# Substitutions in an antibody Fv against a putative pterin-4-alpha-carbinolamine dehydratase

The target was a putative pterin-4-alpha-carbinolamine dehydratase from Christiangramia forsetii.

Target sequence: MMNKLSEEEIQDKLKKFDGWTYAKKSIHTSFQFENFKEAFTVMTRIAFEAEAQQHHPNWGNVFNELEISLSTHDADGVTEKDFKLARAIEDIVESTN

Starting Fv, numbered sequentially along each chain: VH: QVQLVQSGAEVKKPGASVKVSCKGSGYNITFGDIHWVRQAPGQRLEWIGEIDINADETKYNQKFKGRVTLTVDISASTAYMELSSLRSEDTAVYYCARYYQQTGIMIWGQGTLVTVSS VL: DVVMTQSPLSLPVTPGEPASISCRSSQSLLKSKGKYRLNWYLQKPGQSPQLLIYGASKRYSGVPDRFSGSGSGTDFTLKISRVEAEDVGVYYCMQSVETPFTFGQGTKVEIK

The predicted pose of the binder on its target:
């Protein structure tokens, strides 16, 4: 059972995630890549991981720019699932560089 | 190529207001934070504030609080900085900049000279 | 507010020789383990500041490898291994660990 995290719990977890913020019931980040090919490569790797976790981002991409928002719809907020995916995203971005 | 293109130079009288625009070229300006910084002649670069549509936040340097308003027109992909009750010491080049949370990268527009004189 | 102090404020250089600029902050610029929010900029005459180094030590895309950044905690250094004529201008450090973002005074680099 996945419980909605309180804002205090979210902020505490975000201490371990540089470059993410909490607002509007979601955690958010943004990336700039060298070019579209690199952005799309990272997005593709994230997509496979999201499918493996059965937890999917709300995201947007324009050229080399990627914005990601994570939340858990059934909890109407942020849960541990969002942080699990955020960790995988960070690992993917770091390994692709 | 991502660029921030700002409106042209302005000459204003003391007590007036100025509204500087900052249009994103080649990207969606609502991605990440838009910051404003100014550079007066012979002075340090000075942070004015930020607006982040995703986080639904605006933050202002307390030095300018009450005189500055930051907004974004999403449909026009344009950010604005309005500075009211202008004084001669507000003469400066005003920059918008895009800030990327993950890295701290900050990329600047070309700047807008605002001259305040009687 | 975080106070940023650069030295030297003026740096005349001979082309082909190295140059070094120091930046010190009034508090740690560590955002998370190993990740600093310290940027270096070059502002050429009549231009906006151009990013050289972010994260204290990472070169921005397109920046020549003669530029390098180092440091940790409160003490940071920008080095130019071999100064070229195109490197003249004013160099600034900036912190973005907390708002308001703050800048050093600038270091004017010029050919002597």
């Amino acid at each position: 059972m996945m419980n909605k995290l309180s804002e205090e719990e979210i902020q505490d977890k975000l201490k371990k995630f540089d470059g993410w913020t909490y607002a509007k019931k979601s955690i958010h980040t943004s990336f700039q890549f060298e070019n579209f090919k690199e952005a799309f490569t990272v997005m593709t790797r994230i997509a496979f991981e999201a499918e493996a976790q059965q937890h999917h981002p709300n995201w947007g991409n324009v050229f080399n720019e990627l914005e990601i928002s994570l939340s858990t719809h059934d909890a109407d907020g942020v849960t541990e699932k969002d942080f699990k995916l955020a960790r995988a995203i960070e690992d993917i971005v770091e390994s692709t560089n | 190529q991502v660029q921030l293109v700002q409106s042209g130079a302005e000459v204003k009288k003391p007590g007036a207001s100025v509204k500087v625009s900052c249009k994103g070229s080649g990207y969606n300006i609502t991605f990440g934070d838009i910051h404003w910084v100014r550079q007066a002649p012979g002075q340090r670069l000075e942070w004015i504030g930020e607006i982040d549509i995703n986080a639904d936040e605006t933050k202002y340097n307390q030095k300018f609080k009450g005189r500055v308003t930051l907004t974004v027109d999403i449909s026009a992909s344009t950010a604005y900085m309005e500075l009211s009750s202008l004084r001669s010491e507000d003469t400066a080049v005003y920059y918008c900049a895009r800030y990327y949370q993950q890295t701290g990268i900050m990329i600047w527009g070309q700047g807008t000279l605002v001259t305040v004189s009687s | 507010d975080v106070v940023m102090t650069q030295s030297p404020l003026s740096l005349p250089v001979t082309p082909g020789e190295p140059a070094s600029i120091s930046c010190r902050s009034s508090q740690s610029l560590l955002k998370s383990k190993g990740k600093y929010r310290l940027n270096w900029y070059l502002q050429k005459p009549g231009q906006s500041p151009q990013l050289l180094i972010y994260g204290a030590s990472k070169r921005y895309s397109g920046v020549p490898d003669r530029f390098s950044g180092s440091g940790s905690g409160t003490d940071f250094t920008l080095k130019i291994s071999r100064v070229e004529a195109e490197d003249v201008g004013v160099y600034y450090c900036m912190q973005s660990v907390e708002t308001p973002f703050t800048f050093g005074q600038g270091t004017k680099v010029e050919i002597k």

All structures and binding outcomes were predictions from a modelled interface, not measurements.

## Light K35->N and light Y60->L

Light K35->N with light Y60->L weakened the modelled interaction, so the starting design remained the parent. Light K35 had rested against target D18, and light Y60 had hydrogen-bonded to target Q32. A leucine side chain cannot make that bond, but the variant could not be placed reliably, and either substitution may have been responsible.

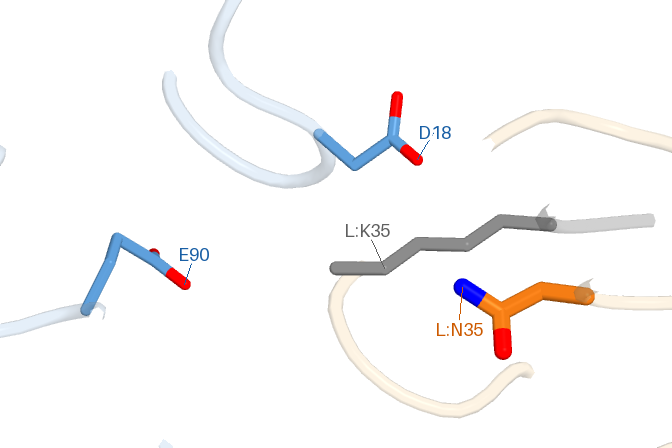
Light K35->N is shown with target D18 and E90; in the close-ups, old side chains are gray, new ones orange and target residues blue. These views use one predicted model apiece and draw its polar contacts as dashes; the text goes by what most predictions agree on, which may be fewer bonds.

## Heavy R98->Y

Heavy R98->Y was disfavored by the calculation and was dropped. The arginine had formed a salt bridge with target E65. No dependable structure emerged for the variant, but losing the positive charge opposite this glutamate was a likely cause.

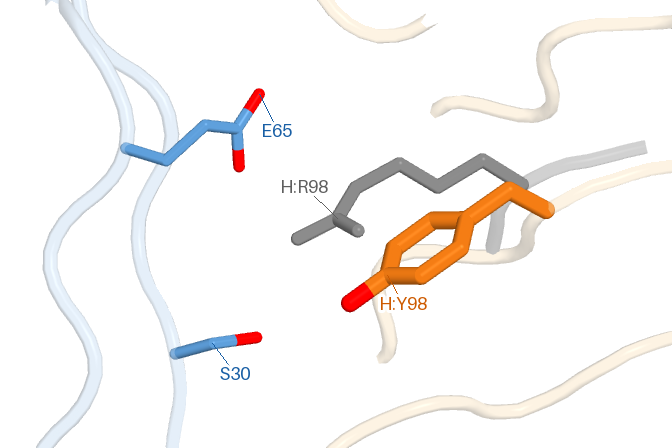
Heavy R98->Y is shown with target S30 and E65.

## Heavy N28->Q and heavy F31->Y

Combining heavy N28->Q with heavy F31->Y gave a weaker modelled interaction, and the parent was kept. Heavy N28 had only grazed target V62, whereas heavy F31 had lain across target G60, N61, V62, E65 and E67. Both replacements were larger and may have fitted poorly, although the variant's binding geometry was too uncertain to tell.

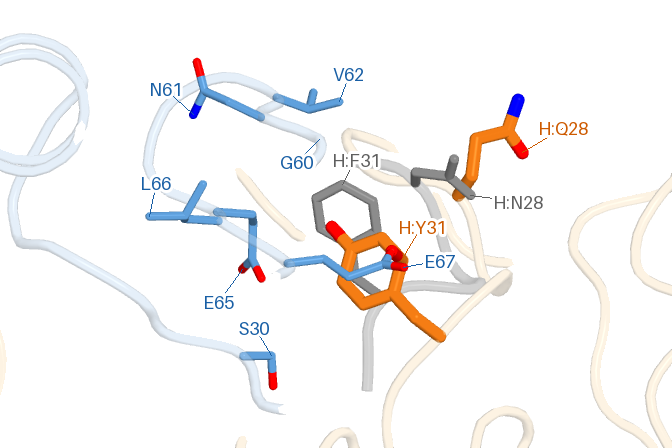
Heavy F31->Y and N28->Q are shown with target S30, G60, N61, V62, E65 and E67.

## Heavy N54->I

Heavy N54->I strengthened the modelled interaction, and this variant became the parent. The asparagine, in CDR-H2, had touched and hydrogen-bonded to target E67. The isoleucine instead packed against target H28 and made a backbone hydrogen bond to target K24. A nonpolar side chain plausibly suited the histidine ring, and the gain came even though heavy F31 lost its contacts with target G60, N61 and V62.

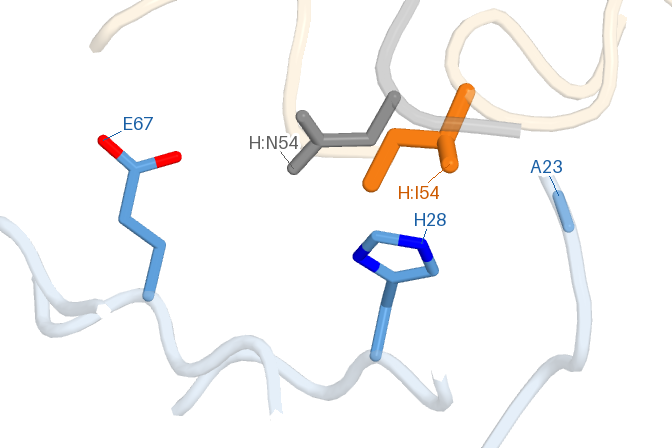
Heavy N54->I is shown with target A23, H28 and E67.

## Light S32->D

Light S32->D left the modelled interaction about the same and was not retained. The serine, in CDR-L1, had made only marginal contact with target D18. The aspartate put a second negative charge near that residue without an evident penalty, perhaps because solvent screened the repulsion.

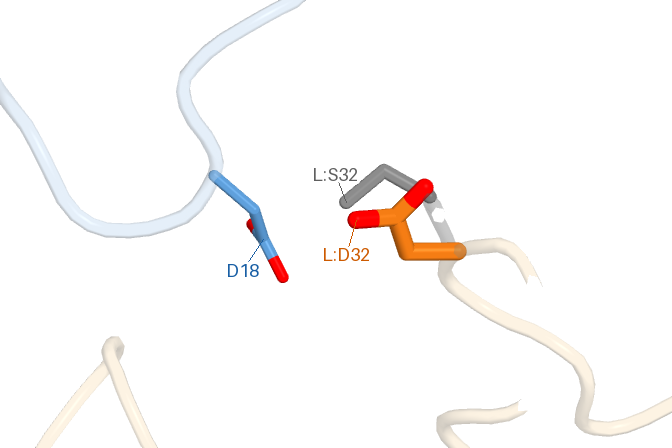
Light S32->D is shown with target D18.

## Heavy I54->A and heavy Q101->Y

Heavy I54->A with heavy Q101->Y was strongly disfavored by the calculation, and the parent stood. Heavy I54 had contacted target H28 and K24, while heavy Q101, in CDR-H3, had sat against target G19. Alanine offered much less packing surface, and tyrosine introduced a rigid ring. Without a reliable model of the complex, neither effect could be confirmed.

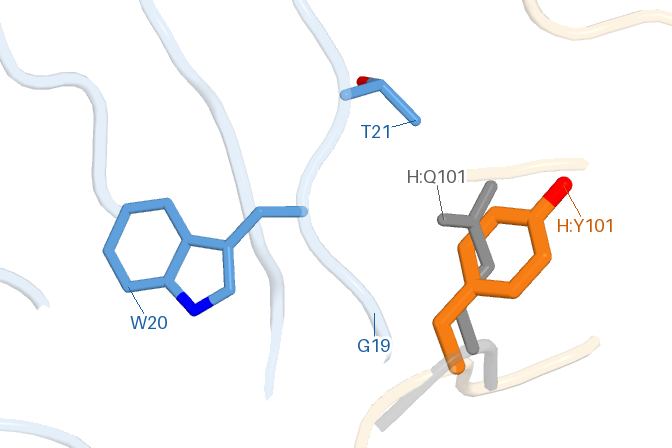
Heavy Q101->Y is shown with target G19, W20 and T21.

## Heavy Y100->E and light S61->G

Heavy Y100->E and light S61->G together made little difference to the calculation, and neither was kept. Heavy Y100 had packed against and hydrogen-bonded to target Q32 and E65, whereas the glutamate only skimmed target S30, F31 and Q32. The faint contact of light S61 with target E34 also disappeared.

New contacts elsewhere may have compensated. Heavy N28 met target E67, heavy F31 met target T29, and heavy Q102 hydrogen-bonded to the backbone of target D18.

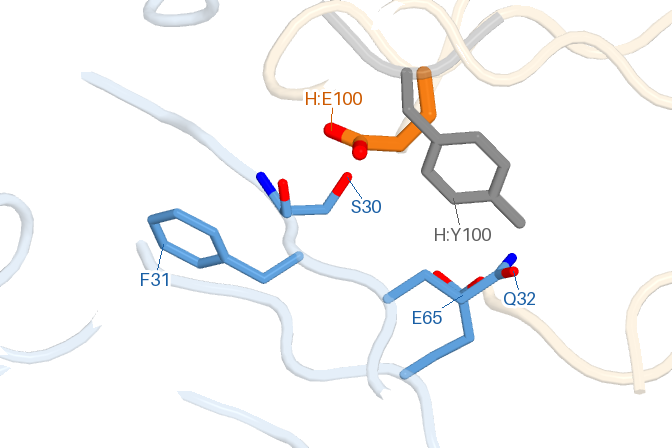
Heavy Y100->E is shown with target S30, F31, Q32 and E65.

## Heavy Y27->R

With heavy Y27->R, the modelled interaction was essentially unchanged, and the parent was retained. The tyrosine, in CDR-H1, had leaned on target E65. The arginine lay against target V62 and did not pair with the glutamate, so it apparently traded one packing contact for another of similar value.

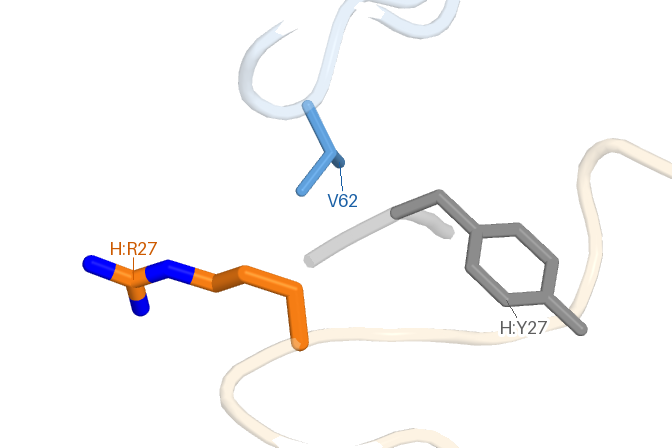
Heavy Y27->R is shown with target V62, with the old binder laid onto the new pose.

## Heavy Y100->D and light Y60->R

Heavy Y100->D with light Y60->R made the modelled interaction much weaker, and the pair was discarded. Both tyrosines had hydrogen-bonded to target Q32, and heavy Y100 had also engaged target E65. The variant had no trustworthy placement. Since an acidic residue had been tolerated at heavy position 100, negative charge alone was an unlikely explanation. The shorter reach of aspartate or the loss of both partners of target Q32 may have mattered more.

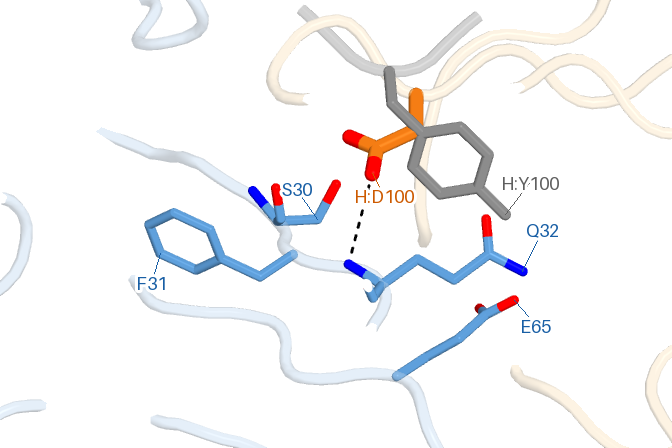
Heavy Y100->D is shown with target S30, F31, Q32 and E65.

## Heavy G26->S and heavy Y27->F

Heavy G26->S with heavy Y27->F was neither favored nor disfavored by the calculation and was not carried forward. Heavy G26 had brushed target V62 and E65, and the serine brushed only the valine. The phenylalanine lost the tyrosine's packing against target E65 and found no steady partner, suggesting that this contact contributed little.

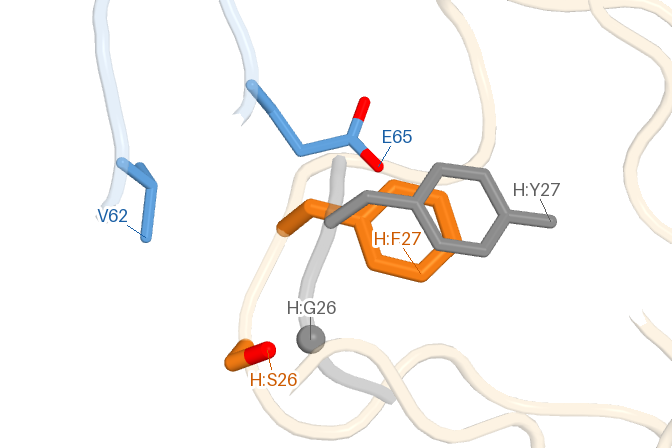
Heavy Y27->F and G26->S are shown with target V62 and E65.

## Heavy Y27->R and heavy R98->K

Pairing heavy Y27->R with heavy R98->K left the modelled interaction level with that of the parent, which was kept. Heavy R27 made no lasting target contact. Heavy K98 preserved the salt bridge to target E65 but not the hydrogen bond to target S30. Heavy Y100 also lost its hydrogen bond to target Q32, and heavy Q102 its contact with target G19. Set beside heavy R98->Y, this suggested that positive charge was the main requirement at that position.

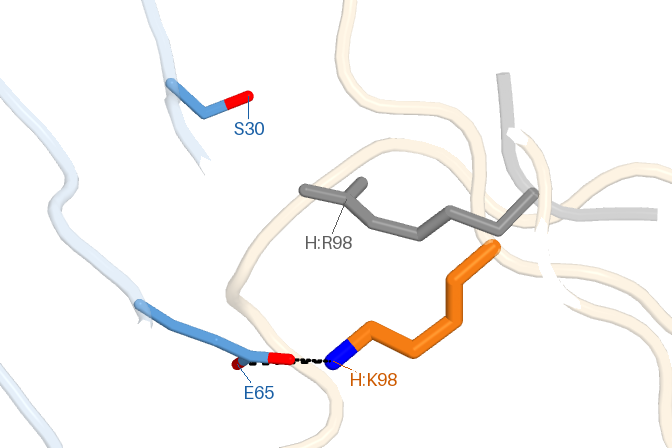
Heavy R98->K is shown with target S30 and E65.

## Heavy Q101->W and heavy I105->K

Heavy Q101->W with heavy I105->K was favored by the calculation, and both CDR-H3 substitutions entered the parent. The glutamine had packed only against target G19, while the broader tryptophan also covered target T21 and T29. Heavy I105 had lacked a stable partner, but the lysine hydrogen-bonded to both the backbone and the side chain of target Q32.

Elsewhere, heavy N28 gained contact with target E67, and light R37 lost its salt bridge to target D18. The added packing, the new hydrogen bonds or both could have produced the gain.

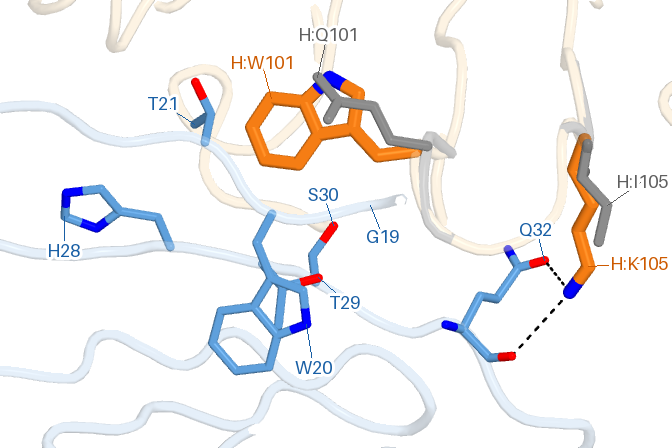
Heavy Q101->W and I105->K are shown with target residues including G19, T21, T29 and Q32.

## Heavy W101->Y and light K35->Y

After heavy W101->Y and light K35->Y, the modelled interaction was far weaker, and neither was adopted. Heavy Y101 kept the contact with target G19 but not those with target T21 and T29. Light K35 had formed a salt bridge with target E94, on a helix, whereas light Y35 had no consistent partner. Heavy I54 gained a backbone hydrogen bond to target K24, and heavy N28 lost contact with target E67. The broken charge pair and a poorer fit of heavy Y101 were both plausible causes.

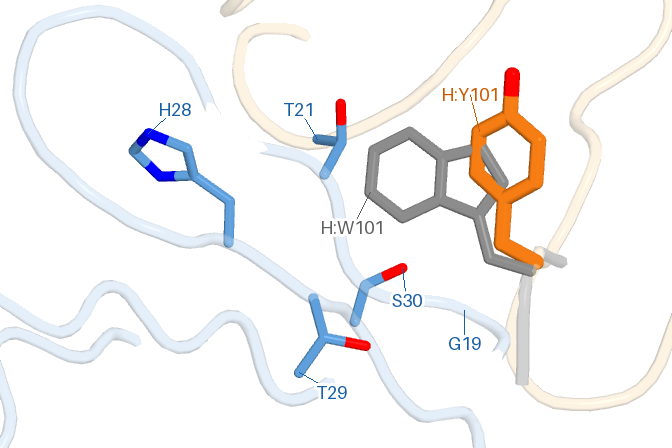
Heavy W101->Y is shown with target G19, T21, H28, T29 and S30.

## Heavy Y27->R and light K35->Y

Heavy Y27->R with light K35->Y was heavily disfavored by the calculation and was set aside. In the parent, heavy Y27 had contacted target E65 and light K35 had paired with target E94; the variant's own contacts could not be assigned with confidence. Heavy Y27->R had been neutral in an earlier parent, which made the loss of the light-chain lysine the likelier cause.

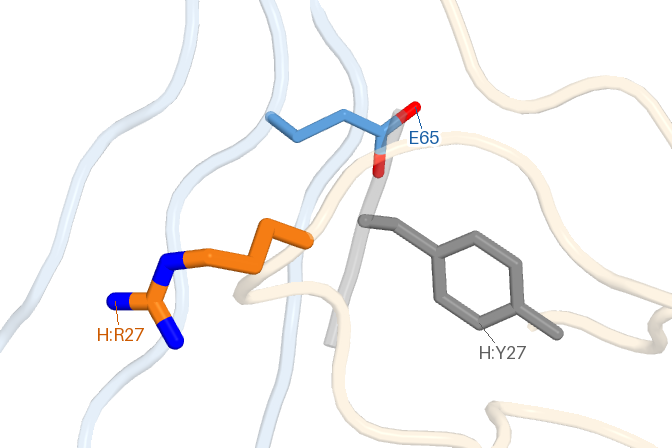
Heavy Y27->R is shown with target E65, with the variant laid onto the earlier design's pose.

## Heavy D52->L and heavy W101->Q

Heavy D52->L with heavy W101->Q made the modelled interaction much stronger, giving a new parent. Heavy D52, in CDR-H2, had scarcely reached target T21. The leucine packed against it, as heavy I54 now did too. The restored heavy Q101 kept the contact with target G19 and gave up those with target T21 and T29.

Replacing a carboxylate with a nonpolar side chain may have suited the methyl group of target T21, although neither substitution was tested alone. The gain came despite light K33 approaching the similarly charged target R87. Heavy N28 also lost its packing against target E67, and light S61 its hydrogen bond to target E34.

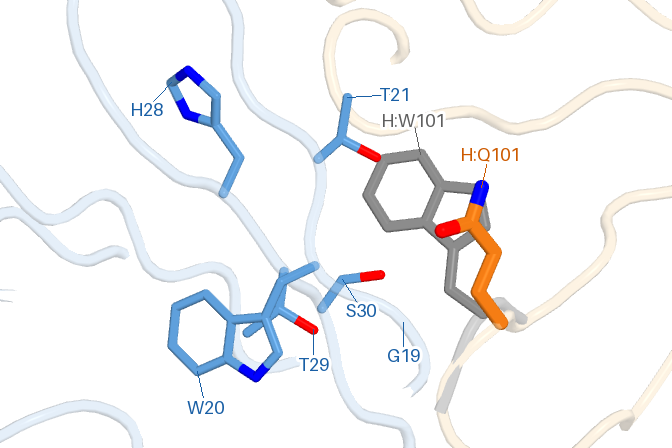
Heavy W101->Q is shown with target G19, W20, T21, H28, T29 and S30.

## Light S32->L

Light S32->L had no clear effect on the modelled interaction and was not kept. In this parent, the serine had hydrogen-bonded to target D18. The leucine lay against target K16, F17 and D18 and made a backbone hydrogen bond to the aspartate, while light K33 gained a salt bridge with target E90. These added contacts did not explain the flat outcome.

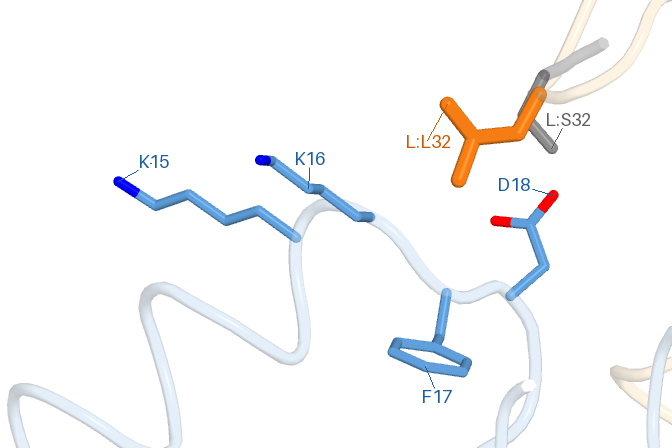
Light S32->L is shown with target K15, K16, F17 and D18.

## Heavy F31->Y

Heavy F31->Y fared about the same as the parent in the calculation, and phenylalanine was retained. Both rings packed against target H28 and E67. The tyrosine added a hydrogen bond to target S69, whose benefit may have been offset by the cost of removing water from the hydroxyl. This tolerance pointed tentatively to heavy N28->Q as the problem in the earlier pairing, although the parent and the ring's contacts had since changed.

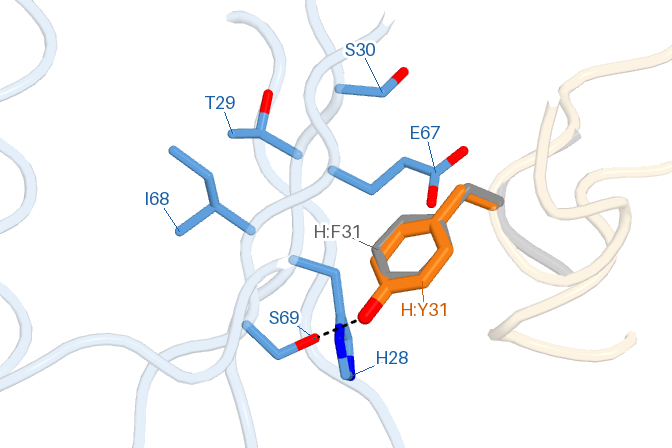
Heavy F31->Y is shown with target H28, T29, S30, E67, I68 and S69.

## The design with heavy D52->L, N54->I and I105->K

The best design overall differed from the start by heavy D52->L, N54->I and I105->K. Its modelled interaction was much stronger than that of the starting design, and its interface was predicted with confidence.

Final Fv sequence: VH: QVQLVQSGAEVKKPGASVKVSCKGSGYNITFGDIHWVRQAPGQRLEWIGEILIIADETKYNQKFKGRVTLTVDISASTAYMELSSLRSEDTAVYYCARYYQQTGKMIWGQGTLVTVSS VL: DVVMTQSPLSLPVTPGEPASISCRSSQSLLKSKGKYRLNWYLQKPGQSPQLLIYGASKRYSGVPDRFSGSGSGTDFTLKISRVEAEDVGVYYCMQSVETPFTFGQGTKVEIK

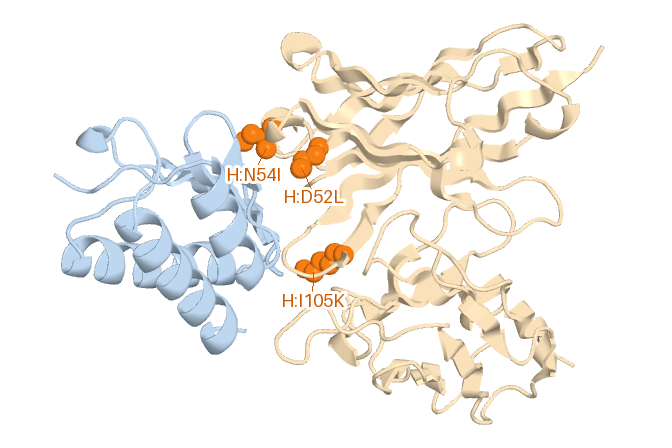
The whole final complex is shown with the target in pale blue, the binder in pale orange and the side chains that differ from the start as orange spheres.

## What the predictions favored against this target

The predictions favored nonpolar side chains in CDR-H2, where heavy L52 and I54 together covered target T21 and H28 on the strands. Nearby, either phenylalanine or tyrosine served at heavy position 31, against target H28 and E67.

CDR-H3 supplied much of the polar interface. The calculation favored a positive residue at heavy position 98, arginine or lysine, opposite target E65. Heavy Y100, heavy K105 and light Y60 all hydrogen-bonded to target Q32. Glutamine sufficed at heavy position 101, and heavy Q102, which was never varied, hydrogen-bonded to target T29 and E90.

The predictions argued against tyrosine at heavy position 98. Every variant that replaced light K35 or light Y60, or placed tyrosine at heavy position 101, was also disfavored, as were those carrying heavy N28->Q, I54->A or Y100->D. Those substitutions came only in pairs, so their individual costs remained uncertain, and light K35 was not among the final design's contacts. Changes at heavy positions 26 and 27 and light position 32 brought no predicted gain, even where they added contacts.